# Tuning a minibinder for a YcgL domain protein

The target is the YcgL domain-containing protein P873_08430 from Xanthomonadales.

Target sequence: MQAFVYKSLRRQGSYLYLARRDDFSTVPEPVLAPLGRLEFVLEFALTADRRLAQADPAVVRRNLTDRGFHLQVPPTMPDPMVDG

Starting minibinder: SEEEEEEERAVRPYLTPAELRLVRELRKQYRTAQPPPSPEQIRMARRIYRKARRLAAEPSVPRRAKKALESVIDVFSILIPGIEEQ

A model of the two together, with the target as the first chain:
Amino acid sequence: MQAFVYKSLRRQGSYLYLARRDDFSTVPEPVLAPLGRLEFVLEFALTADRRLAQADPAVVRRNLTDRGFHLQVPPTMPDPMVDG
Amino acid sequence: SEEEEEEERAVRPYLTPAELRLVRELRKQYRTAQPPPSPEQIRMARRIYRKARRLAAEPSVPRRAKKALESVIDVFSILIPGIEEQ
Repeated sequence: MQAFVYKSLRRQGSYLYLARRDDFSTVPEPVLAPLGRLEFVLEFALTADRRLAQADPAVVRRNLTDRGFHLQVPPTMPDPMVDG
Repeated sequence: SEEEEEEERAVRPYLTPAELRLVRELRKQYRTAQPPPSPEQIRMARRIYRKARRLAAEPSVPRRAKKALESVIDVFSILIPGIEEQ
């Protein structure tokens, strides 16, 4: 399947993946509104063996299939004060 | 494509021909169901990513070139495993 990735100009490091180019109709307003302005980044083939920089491709594929979108937020900074 | 040629022209003073070729090749590879990039291609992509980030932060780099460098940064930050780790 193809994935279409957009970056949030308001929330740097956040990316929105869509199953169809420019089809934001499947994205709930509480997810879409905080992202503000979105700029298209790339189209890529999300195959079974595709690896990504930060996202889990199996999760992305499932979300695109089931919901039509996947929201990638930047990784949270590890809490250095968590003593284990 | 016309957009790719404009991007290459804008970044030509800042990237080597080999670096530009790799960016072009990776963009094509990812668009189709081709195998993942080799470990060597990933290492080169990580170097290009760091270089592009440094250059895009330079005040002396023209806006057109910064825009083209940011496009490379965005693509690699989605596709290249371990891009911010190494």

All structures and outcomes here are computed, not measured, and real binding may differ.

## Helix 4 and the target's strands

Variant S71N has higher predicted affinity than the starting design. On binder helix 4, Ser71 makes no lasting target contact, whereas Asn71 hydrogen bonds to the backbone of target Val41. The longer amide probably spans a gap that serine cannot. This variant becomes the running best.

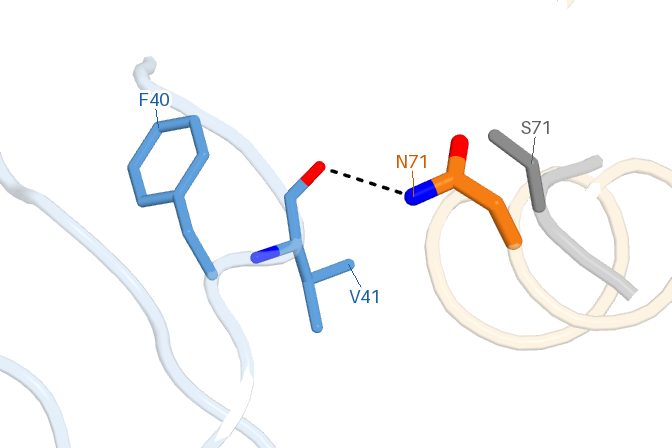
S71N beside target Phe40 and Val41, with the old side chain gray, the new one orange and target residues blue. Here and below, any dashes link polar atoms that lie close in one sampled model; the discussion ignores those that don't recur across predictions.

## The end of helix 2

For the A33G and K67R variant, the interface is predicted to bind about as well as before. Binder loop residue 33 only grazes the target either way. On helix 4, Arg67 keeps lysine's salt bridge to target Glu39 but sits near the like charge of target Arg37, perhaps offsetting a new bridge from binder Glu70 to target Lys7. The running best is unchanged.

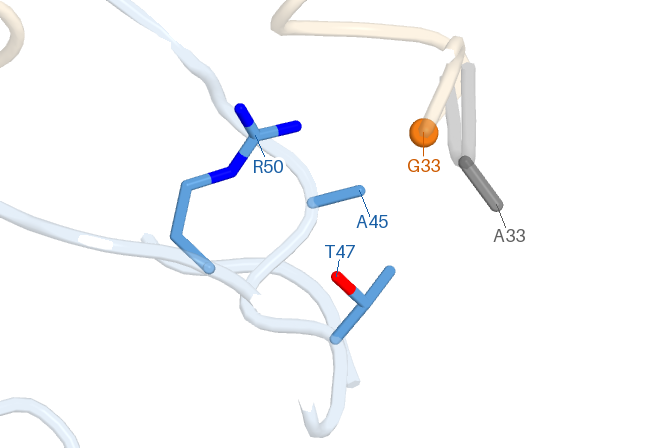
A33G near target Ala45, Thr47 and Arg50.

With Y30G and A33G, modelled binding appears enhanced. On helix 2, Gly30 gives up the tyrosine ring's contact with target Arg50 but keeps its backbone hydrogen bonds to target Ala45 and Arg50. Binder Gln29 gains a hydrogen bond to that arginine, and binder Ile78 reaches target Tyr17 and Phe44, though binder Arg31 and Pro81 lose some packing. Removing the ring may let the binder settle more snugly, but neither swap is tested alone. Both carry forward.

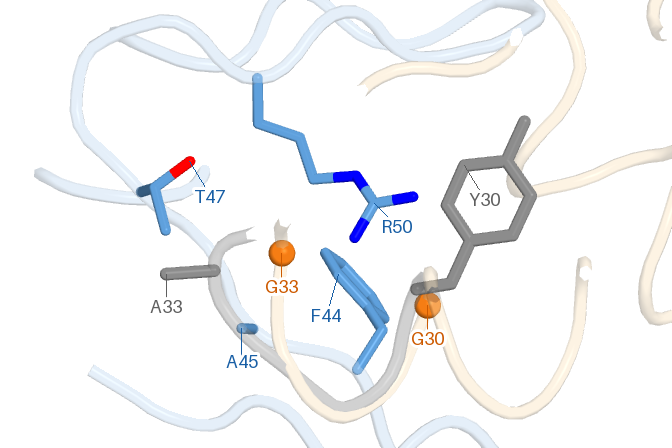
Y30G and A33G with target Phe44, Ala45, Thr47 and Arg50.

## Helix 4 and the loop beyond it

The P81E mutant is expected to bind less avidly than the running best. Binder Glu81 lies against target Arg51, as proline does, and adds a salt bridge. However, binder Gln29 and Asn71 lose their hydrogen bonds to the target. Proline's rigidity may be worth more in this loop than a charge pair.

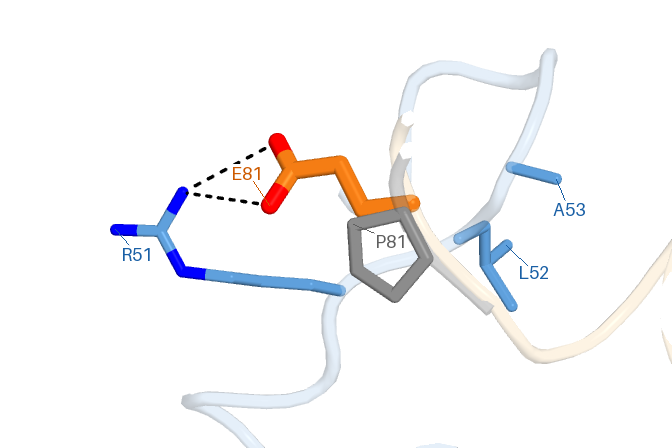
P81E beside target Arg51, Leu52 and Ala53.

If the binder takes on K67E and L79A, its predicted engagement is severely impaired. Reversing the charge at binder position 67 removes the salt bridge to target Glu39. Binder Leu79 nestles against target Leu42 and Phe44, while alanine merely brushes the surface, probably leaving a hydrophobic gap. Either swap could be responsible.

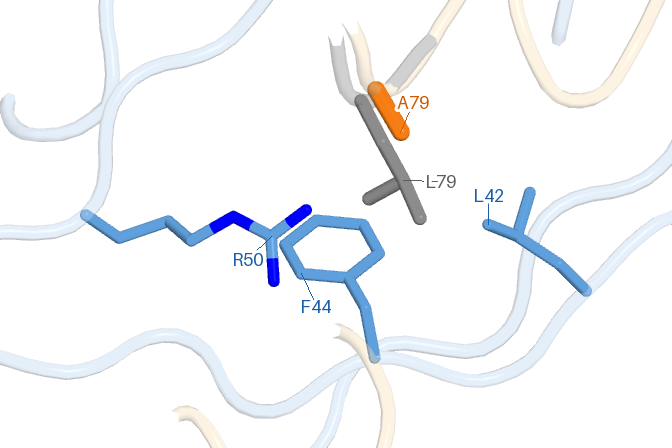
L79A with target Leu42, Phe44 and Arg50.

If Q29I and L79A were made, binding would be badly compromised, the model predicts. Binder Ile29 has no amide to hydrogen bond with target Arg50, and Ala79 again gives up leucine's packing. Two large drops sharing L79A point toward that swap, without isolating it.

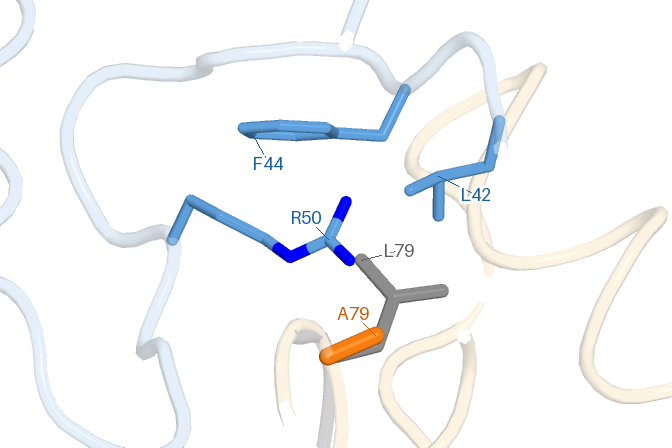
L79A in this variant, near target Leu42, Phe44 and Arg50.

## Helices 1 and 3

The variant with E7G and A56V has higher computed affinity than the running best. Neither binder position, on helices 1 and 3 respectively, holds a target contact before or after, so the contacts do not explain the gain. Both swaps are kept.

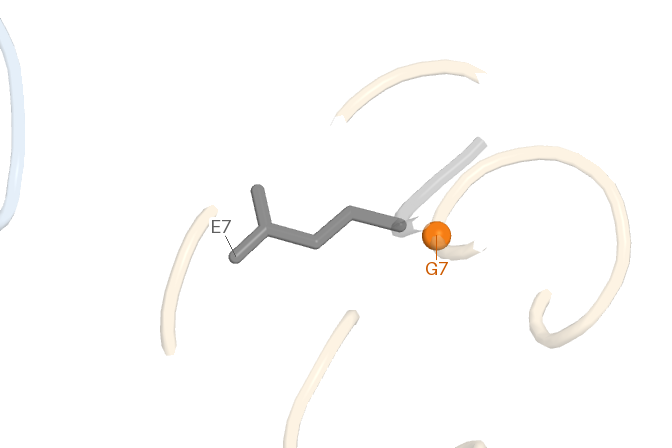
E7G, with no target residue close enough to draw.

## Around target Arg50 and Glu39

For the G30E and P81L variant, the modelled interface binds far worse. Binder Glu30 touches target Leu42 and keeps the backbone bond to target Ala45, but loses the one to Arg50. Binder Leu81 gives up proline's contact with target Arg51, and binder Ile78 parts from target Tyr17 and Phe44. New contacts from binder Ser77 and Ile83 to target Gln54 suggest that this end of the chain shifts.

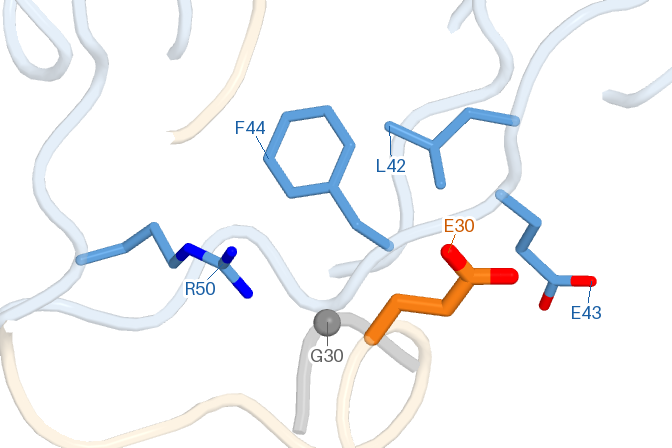
G30E among target Leu42, Glu43, Phe44 and Arg50.

With K67R alone, predicted binding appears essentially unaffected. Binder Arg67 keeps the positive charge but this time forms no lasting salt bridge with target Glu39, which suggests that the bridge contributes little. Lys67 stays.

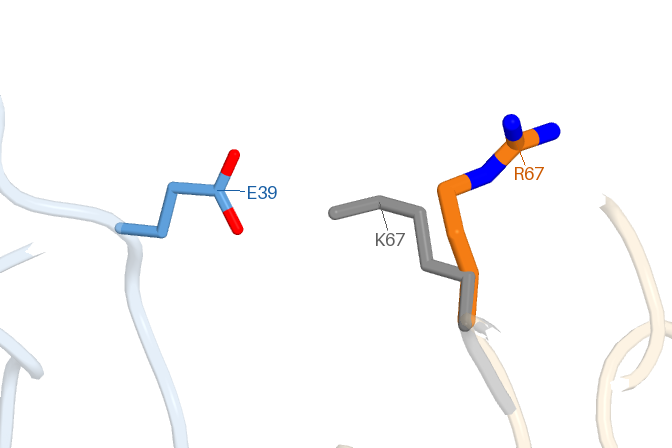
K67R near target Glu39.

The G33P and K67R mutant is expected to bind far less avidly than the running best. Binder Pro33 rests against target Thr47, which glycine only skims, and Arg67 again lacks a partner. Since K67R alone changes little, proline is the likely cause, perhaps because its ring restricts the loop after helix 2.

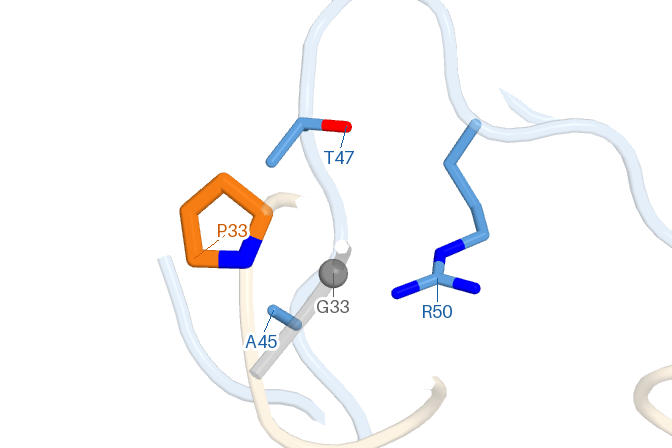
G33P beside target Ala45, Thr47 and Arg50.

If the binder takes on Q29L and P62S, its engagement is predicted to be impaired. In the current running best, binder Gln29 only brushes target Arg50, while Leu29 bonds to it through the backbone. Binder loop position 62 has no regular target contact either way. The contacts leave this decline unexplained.

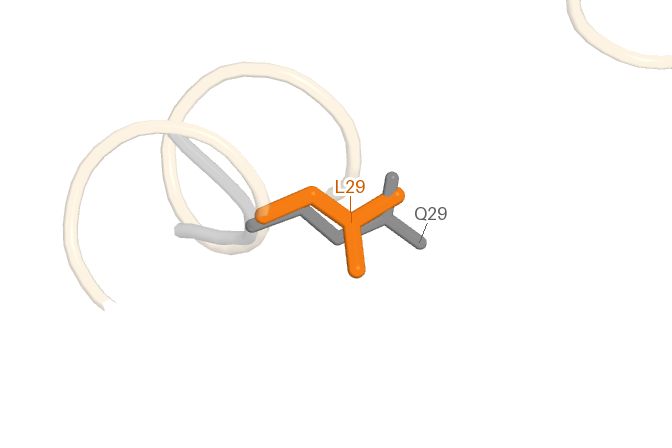
Q29L, with no target residue near enough to show.

Making G30P and I80V would greatly compromise predicted binding. Binder Pro30 leans on target Arg50 but loses glycine's backbone bonds to target Ala45 and Arg50. Proline lacks an amide hydrogen and constrains the backbone, so it plausibly disrupts this pairing. Binder Asn71 also loses its hydrogen bond. Binder loop residue 80 just grazes target Ala53 in both forms, though its swap may contribute.

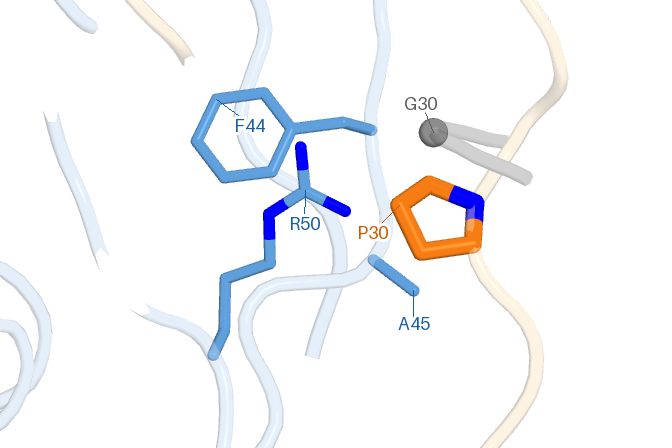
G30P with target Phe44, Ala45 and Arg50.

## The face of helix 4

The variant with E70Q and D74N has far lower predicted affinity than the running best. Both swaps remove negative charge near target Lys7, which binder residue 70 hardly reaches in either form. Binder Asp74 forms a salt bridge with that lysine and a hydrogen bond with target Tyr15. Asn74 trades the bridge for a hydrogen bond and loses the tyrosine, suggesting that this patch prefers an acid.

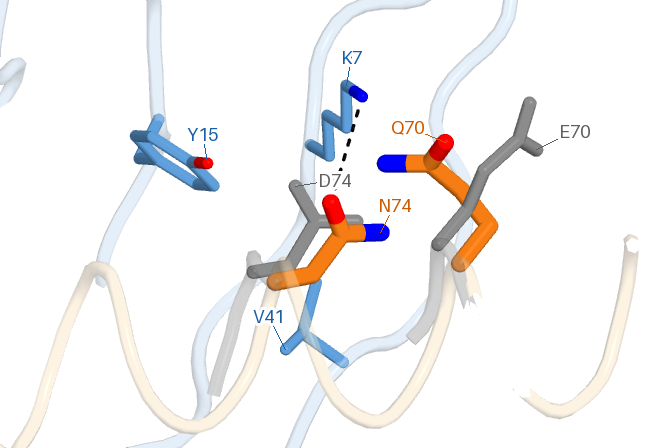
D74N and E70Q near target Lys7, Tyr15 and Val41.

For the V75L and I78F variant, the computed interface binds much worse. Binder residue 75 still meets target Leu42. Binder Phe78 keeps much of isoleucine's packing but loses target Phe44 and the backbone bond to target Ala53. Binder Asn71, Asp74 and Leu79 also shed contacts, as though the added bulk props the helix away.

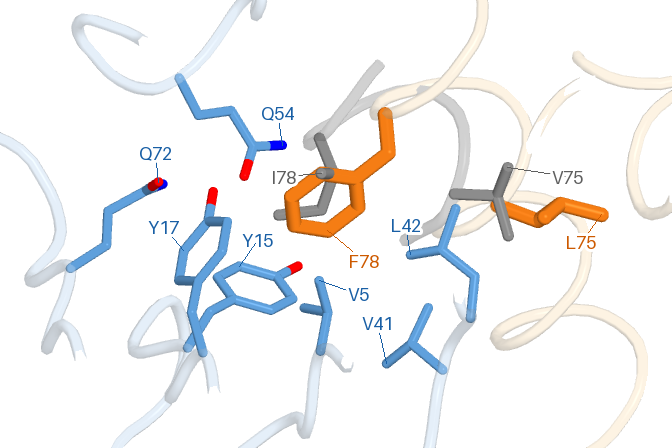
I78F and V75L among target Val5, Tyr15, Tyr17 and Leu42.

In the presence of G33S and V75I, modelled binding appears sharply diminished. Binder Ser33, like glycine, only skims the target, and Ile75 keeps valine's contact with target Leu42. One helical turn away, however, binder Asn71 loses its bond to target Val41. That also happens in the Leu75 variant, hinting at limited room, although neither enlargement is tested alone.

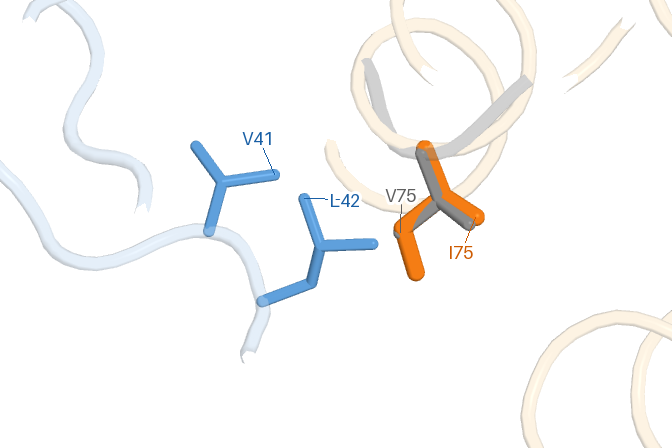
V75I beside target Val41 and Leu42.

The N71E mutant is predicted to bind far less avidly than the running best. Binder Glu71 cannot donate asparagine's hydrogen bond to the backbone of target Val41, and it brings a negative charge near target Glu39, whose salt bridge with binder Lys67 disappears. The lost bond and the repulsion probably both matter.

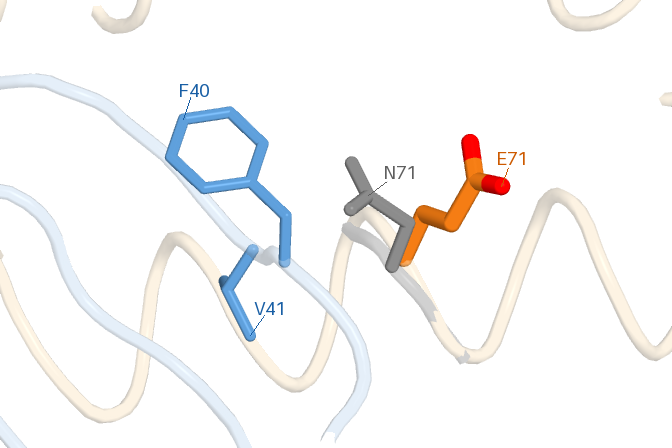
N71E beside target Phe40 and Val41.

## The whole interface

The best design overall carries E7G, Y30G, A33G, A56V and S71N. It is predicted to bind far better than the start, with a confidently modelled interface.

Final sequence: SEEEEEGERAVRPYLTPAELRLVRELRKQGRTGQPPPSPEQIRMARRIYRKARRLVAEPSVPRRAKKALENVIDVFSILIPGIEEQ

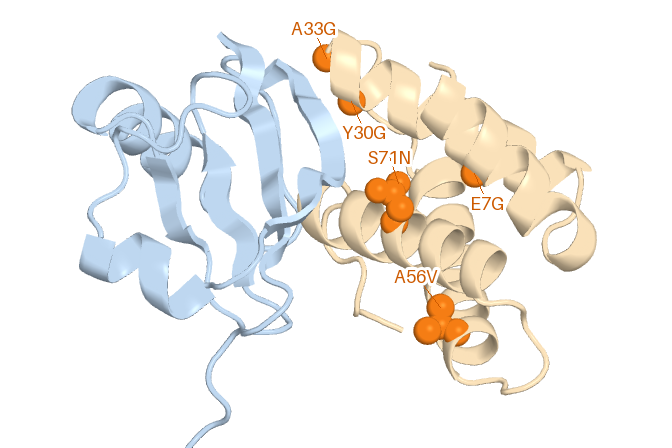
The final complex, with the target pale blue, the binder pale orange and side chains that differ from the start as orange spheres.

The predictions favor a closely fitted hydrophobic face on helix 4, with binder Val75, Ile78 and Leu79 covering the patch around target Leu42 and Phe44. Beside it, they favor a neutral hydrogen bond donor at binder position 71, for the backbone of target Val41, and an acid at 74, for target Lys7 and Tyr15. Binder position 67 accepts lysine or arginine.

Elsewhere on the binder, the preferred combination is glycine at 30, whose backbone bonds to target Ala45 and Arg50, glycine at 33, and proline at 81 against target Arg51.

The predictions argue against glutamate at binder positions 71 and 81 and proline at 33. On the less direct evidence of paired swaps, they also disfavor proline or glutamate at 30, extra bulk at 75 or 78, and trimming 79 to alanine.